Researcher: The target is a bacterial DUF2922 domain-containing protein, and the binder is an antibody Fv.

Target sequence: MFMVIIKWKDGTSSSMNLSIQHAPANPTEEDFKDLLTMTKAVVDTALNDGSFPGRSKKDLDTIEIITTSAN

Starting design: VH: QVQLVESGPALVKPTQTLTLTCSFSGFSLTTPYIRMSWIRQPPGKALEWLALIDWDDEKYYSSSLKTRLTISKDTSKSQVVLTMTNMDPVDTATYYCARMYFPYYQGEELVDLWGRGTLVTVSS VL: QPVLTQPPSASGTPGQRVTISCSGSSSNLGFSYVSWYQQVPGTAPKLLIYGNDQRPSGVPDRFSGSKSATSASLAISGLQSEDEADYYCAAFKYSDEPHLVFGGGTKLTVL

How does the starting design sit?

Modeller: All structures and outcomes here are computed predictions rather than measurements, and numbering runs sequentially along each chain. Heavy-chain Y33, F102 and Y104 cover the target's A41 to D49 stretch, with both tyrosines hydrogen bonding to D49. Light-chain F31 lies in a largely nonpolar patch that includes target I20, P24 and L35, while light-chain Y94 rests on target T37, M38 and A41. Light-chain K93 and D96 form salt bridges with target D34 and K33, respectively.

Researcher: The first trial is light-chain S26G. What happens?

Modeller: The serine only grazes target T28 and D31. By the model, the mutant is about as likely to bind, so the parent sequence, meaning the best design so far, stays. Glycine makes no lasting contact, and the salt bridge from light-chain D96 to target K33 disappears, suggesting that neither contact is essential.

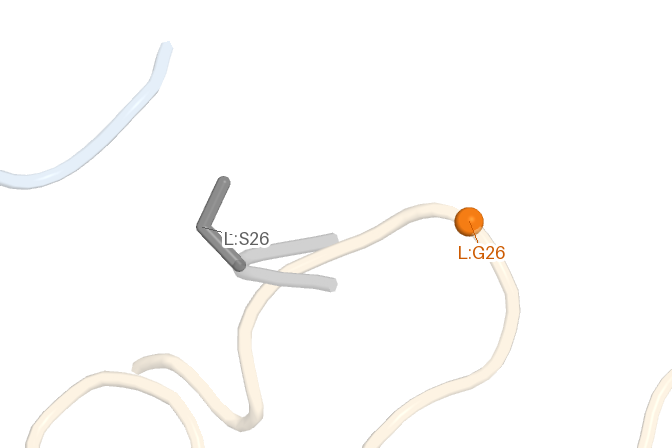
Light-chain S26G is shown with the old binder laid onto the new pose, old side chain gray and new orange; target residues, blue in close-ups, are too distant to draw. Only one of the repeated predictions is pictured each time, with dashes for its possible hydrogen bonds; the text goes by what most predictions agree on, which may be fewer bonds.

Researcher: What about heavy-chain Y104K with light-chain N52V?

Modeller: The tyrosine lies against target T45 and hydrogen bonds to D49, while the asparagine skims target Q21 and H22. The calculation favors the pair, which enters the parent sequence. The lysine forms a salt bridge with target D49, and the valine rests on target H22. Charge pairing and closer packing may both help, but their contributions cannot be separated.

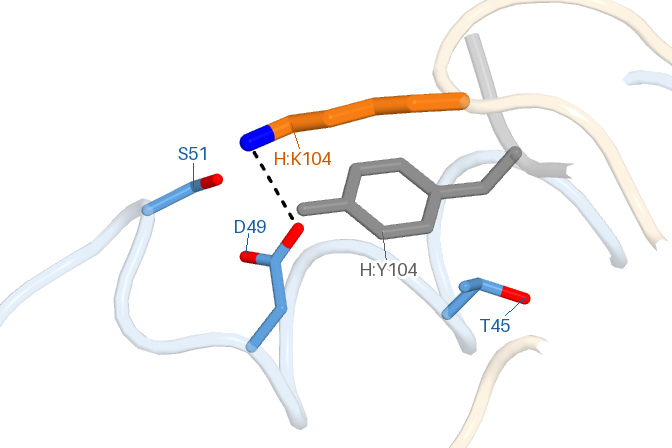
Heavy-chain Y104K is shown with target T45, D49 and S51.

Researcher: And heavy-chain Y105F with light-chain Y33F?

Modeller: Heavy-chain Y105 touches target M16 and pairs backbone to backbone with S19. Light-chain Y33 hydrogen bonds to the backbone of target S19 and Q21. The calculation has no real preference, and neither mutation is kept. Heavy-chain F105 preserves its contacts, while light-chain F33 only brushes target S19 and I20. Both hydroxyls appear dispensable.

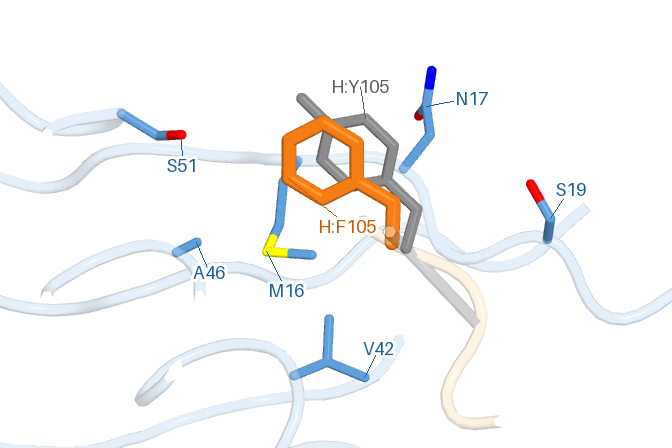
Heavy-chain Y105F is shown with target residues including M16 and S19.

Researcher: How does light-chain G30R/F31Y/D96E fare?

Modeller: G30 lightly touches target H22, P24 and D31, F31 fills the nonpolar patch, and D96 pairs with target K33. This design is far less likely to bind, by the model, and is dropped. No reliable placement emerges, so contacts cannot tell us which mutation is responsible.

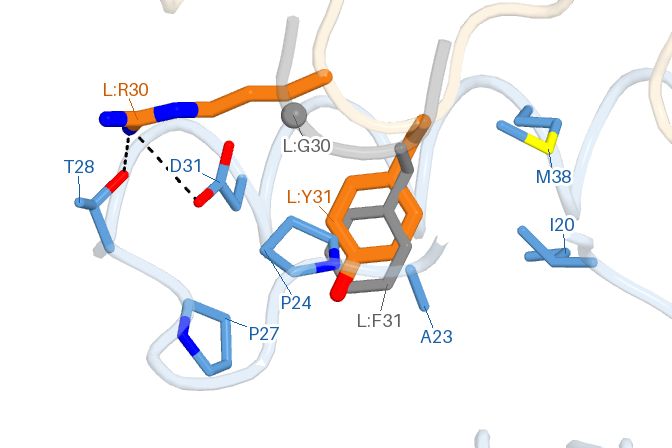
Light-chain G30R/F31Y is shown with target residues including I20, P24 and D31.

Researcher: What about heavy-chain P32T with light-chain D96I?

Modeller: The proline rests on target T45 and N48, and the aspartate bridges to target K33. The pair is disfavored by the calculation. Threonine retains only N48, and isoleucine finds no stable partner. The same salt bridge vanishes harmlessly in the first trial, so the proline's packing may matter, though this trial does not isolate it.

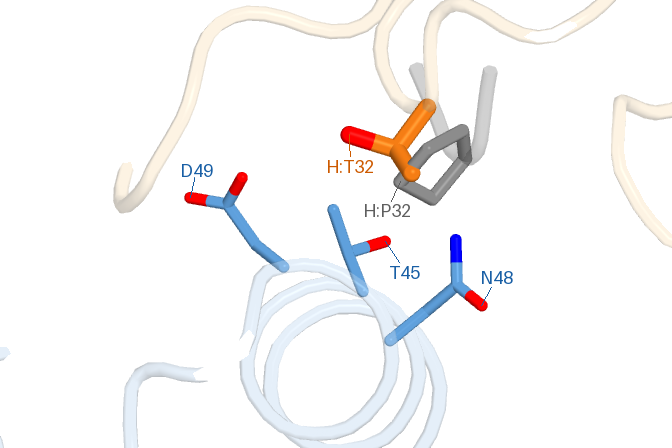
Heavy-chain P32T is shown with target T45, N48 and D49.

Researcher: What does heavy-chain Q106R do?

Modeller: The glutamine makes only glancing contact with target S19 and V42. Modelled binding is about equally likely, so the parent sequence stands. Arginine skims target S19, I20, Q21 and M38 without forming a salt bridge, which may explain why its charge adds little.

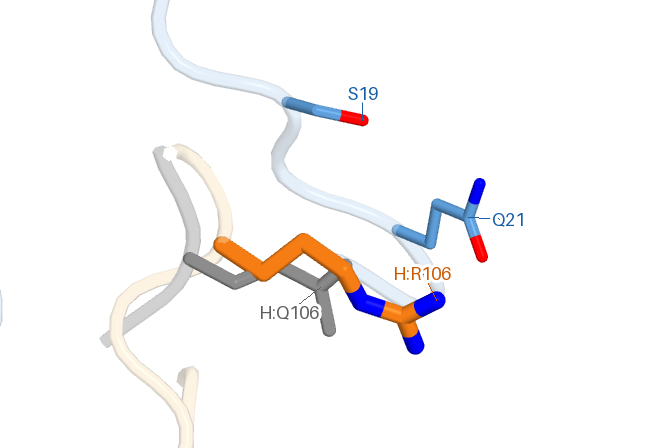
Heavy-chain Q106R is shown with target S19 and Q21.

Researcher: And light-chain F31I?

Modeller: The phenylalanine nestles among target I20, A23, P24, P27, D31, F32 and L35. The calculation disfavors the mutation. Isoleucine keeps I20 and L35 and picks up D34 and M38, but loses the rest. A smaller, branched side chain probably cannot span the patch as the ring does.

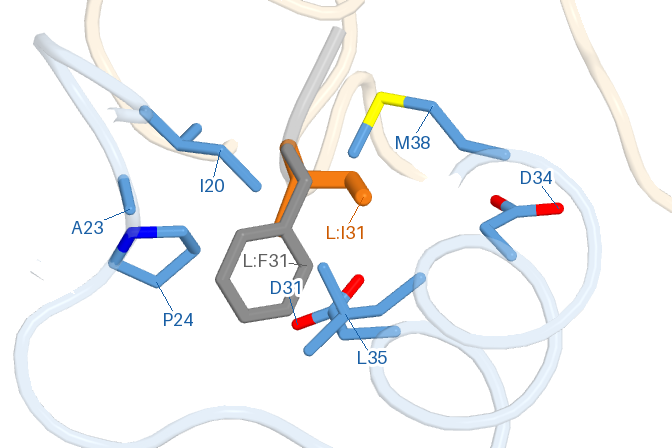
Light-chain F31I is shown with target residues including I20, D34, L35 and M38.

Researcher: What if light-chain F31I comes with heavy-chain W55T?

Modeller: In the parent sequence, the phenylalanine occupies that patch and the tryptophan leans on target N48. By the model, replacing both makes binding far less likely. The pose is too uncertain to read. The drop exceeds that for light-chain F31I alone, suggesting that losing the heavy-chain ring adds a cost.

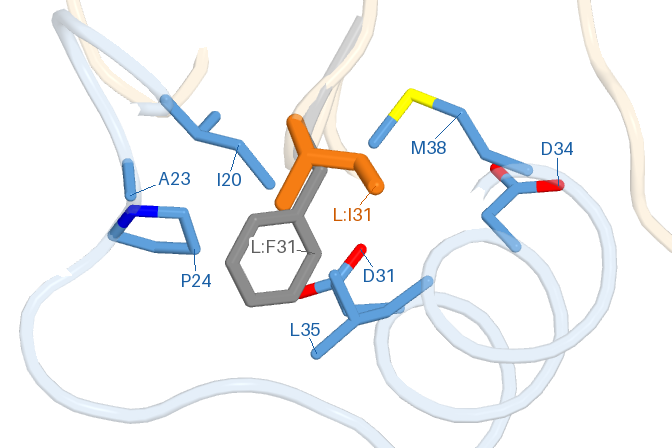
Light-chain F31I is shown with target residues including I20, P24 and L35.

Researcher: How about light-chain G51Y?

Modeller: The glycine just reaches target H22. Tyrosine is disfavored by the calculation. Despite its bulk, it still only grazes H22, and heavy-chain Y33 loses its packing against target D49. The ring may shift the fit, though the local contacts explain little.

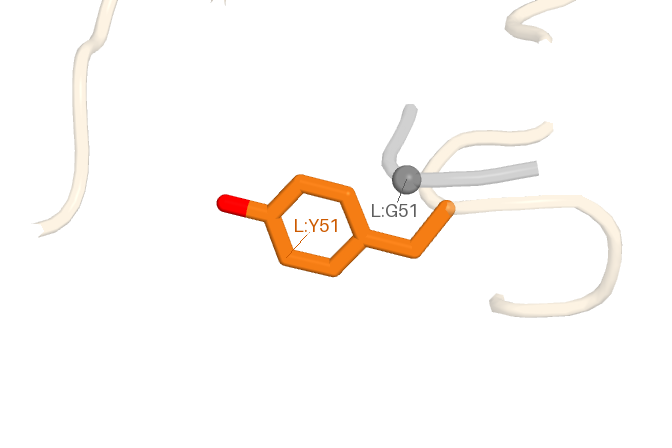
Light-chain G51Y is shown with no target residue near enough to draw.

Researcher: What happens with light-chain Y33R?

Modeller: The tyrosine lies against target Q21 and hydrogen bonds to the backbone there and at S19. The mutant is less likely to bind, by the model. Arginine keeps the S19 bond but loses Q21. Since phenylalanine is tolerated in the earlier pair, an uncharged ring may matter more here than hydrogen bonding.

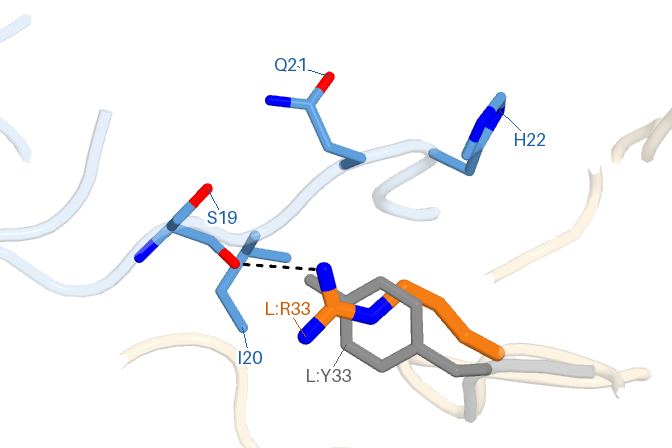
Light-chain Y33R is shown with target S19, I20, Q21 and H22.

Researcher: And heavy-chain D56Y?

Modeller: The aspartate has only marginal contact with target K57. The calculation neither favors nor disfavors the mutation, and it is not kept. Tyrosine settles against target N48, apparently too small a gain to matter.

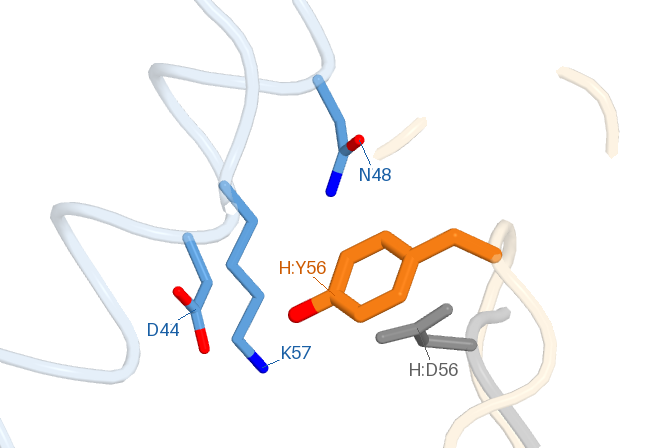
Heavy-chain D56Y is shown with target D44, N48 and K57.

Researcher: What comes of light-chain F31L/Y33D?

Modeller: F31 covers the nonpolar patch, and Y33 holds the neighboring target backbone at S19 and Q21. The calculation strongly disfavors the pair and gives no dependable pose. Removing both rings while adding a charge near a nonpolar surface is a plausible cause.

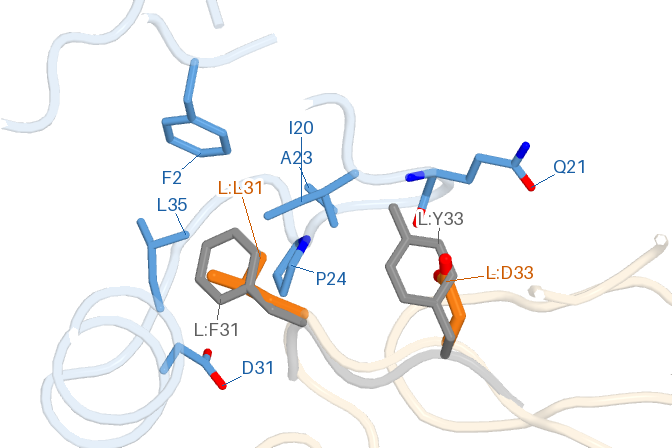
Light-chain F31L/Y33D is shown with target residues including I20, Q21 and L35.

Researcher: What about heavy-chain K104F with light-chain V52N/Y94V?

Modeller: The lysine pairs with target D49, the valine touches target H22, and the tyrosine covers target T37 and M38. Binding becomes far less likely, by the model, so the parent sequence stays. The binder cannot be placed with confidence. Phenylalanine cannot form the salt bridge and valine has less reach than tyrosine, but no single mutation can be blamed.

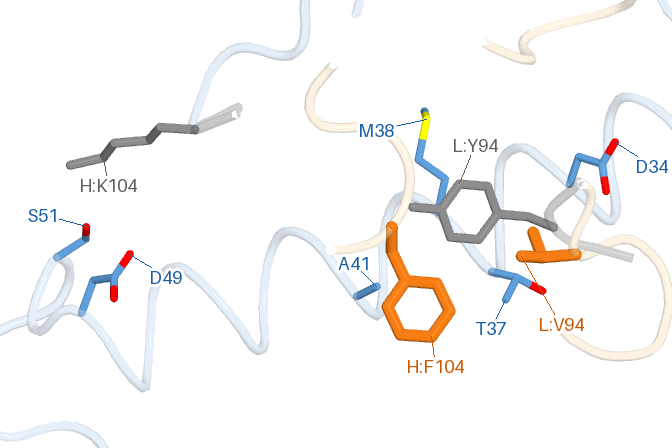
Light-chain Y94V and heavy-chain K104F are shown with target residues including T37, M38 and D49.

Researcher: How does heavy-chain W55Y fare?

Modeller: The tryptophan rests against target N48. This mutation is favored by the calculation and joins the parent sequence. Tyrosine keeps that contact, heavy-chain R35 and D56 gain hydrogen bonds to target T45 and N48, respectively, and light-chain F31 regains target F2. The smaller ring may let its neighbors approach the helix.

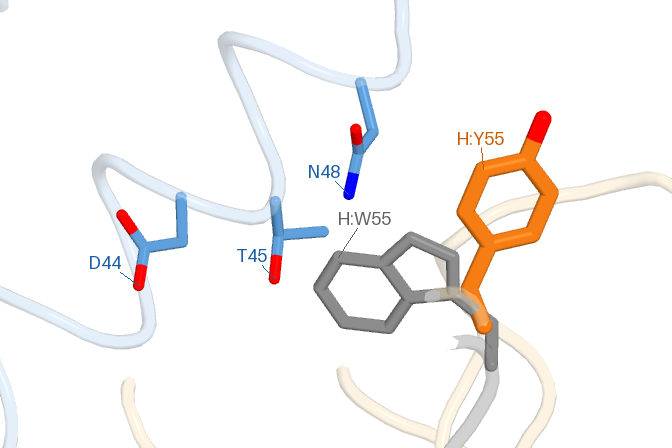
Heavy-chain W55Y is shown with target D44, T45 and N48.

Researcher: And light-chain F31Y alone?

Modeller: The phenylalanine now touches target F2, I20, A23, P24, P27, D31, F32 and L35. With tyrosine, the design is less likely to bind, by the model. The ring keeps all but F32, and light-chain D53 loses a hydrogen bond to target H22. The hydroxyl may be awkward to accommodate in this parent sequence.

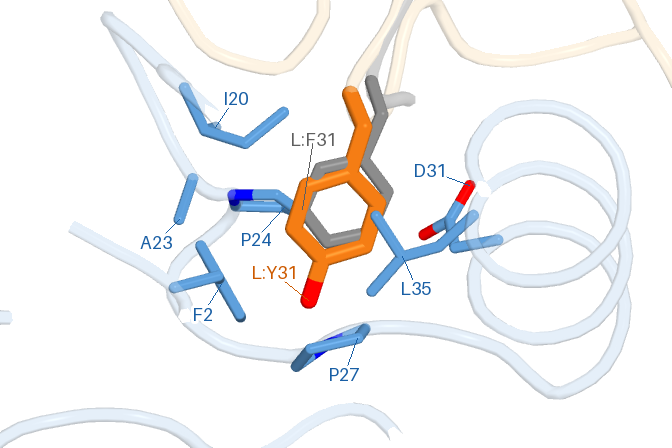
Light-chain F31Y is shown with target residues including F2, I20, P27 and L35.

Researcher: What about heavy-chain P103I/Y105D with light-chain F31Y?

Modeller: Heavy-chain P103 has no persistent target contact, heavy-chain Y105 meets target M16 and the S19 backbone, and light-chain F31 sits in its patch. The calculation favors this combination, which becomes the parent sequence. Heavy-chain I103 also lacks steady contact, heavy-chain D105 keeps the backbone bond but leaves M16, and light-chain Y31 touches the same residues as in the previous trial.

Heavy-chain K104 now lies against target M16 and T45, and heavy-chain Y55 hydrogen bonds to target N48. The bonds from heavy-chain R35 and D56 disappear, as does light-chain V52's packing against target H22. Since light-chain F31Y alone is disfavored, one or both heavy-chain mutations probably compensate, perhaps by reshaping their loop.

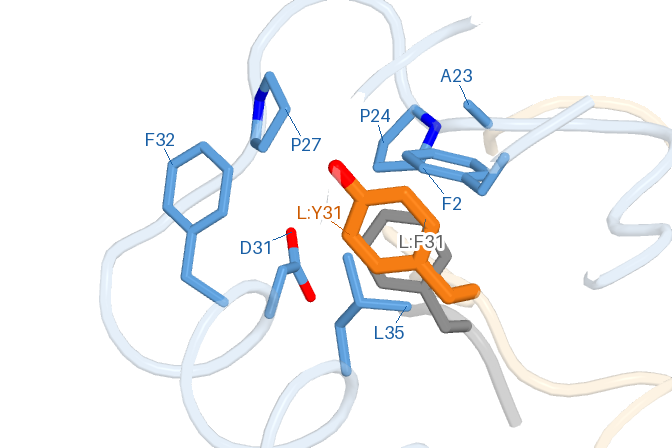
Light-chain F31Y is shown with target residues including F2, P24, F32 and L35.

Researcher: Which design is best overall?

Modeller: That one, which is far more likely to bind than the start, by the model. It carries heavy-chain W55Y/P103I/Y104K/Y105D and light-chain F31Y/N52V.

Final design: VH: QVQLVESGPALVKPTQTLTLTCSFSGFSLTTPYIRMSWIRQPPGKALEWLALIDYDDEKYYSSSLKTRLTISKDTSKSQVVLTMTNMDPVDTATYYCARMYFIKDQGEELVDLWGRGTLVTVSS VL: QPVLTQPPSASGTPGQRVTISCSGSSSNLGYSYVSWYQQVPGTAPKLLIYGVDQRPSGVPDRFSGSKSATSASLAISGLQSEDEADYYCAAFKYSDEPHLVFGGGTKLTVL

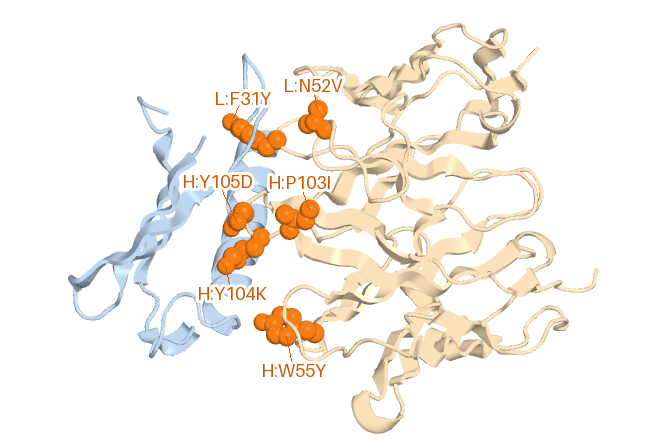
The whole final complex shows the target in pale blue and the binder in pale orange, with side chains that differ from the start as orange spheres.

Researcher: What does this target want from a binder?

Modeller: The predictions favor an aromatic ring at light-chain 31, across the target patch around I20, P24 and L35. Phenylalanine is preferred in the single comparisons, with tyrosine favored only alongside heavy-chain P103I/Y105D. They also favor a ring at light-chain 33, tyrosine at heavy-chain 55 against target N48, and lysine at heavy-chain 104 facing target D49, though that lysine's gain is shared with light-chain N52V. Heavy-chain 105 bonds to target S19 through its backbone and accepts varied side chains.

Heavy-chain Y33 and F102 and light-chain Y94 supply further rings along the target's helical face, and light-chain K93 pairs with target D34, although none is tested alone. The predictions argue against aliphatic residues at light-chain 31, charge at light-chain 33, bulk at light-chain 51, and stripping several contacting rings at once.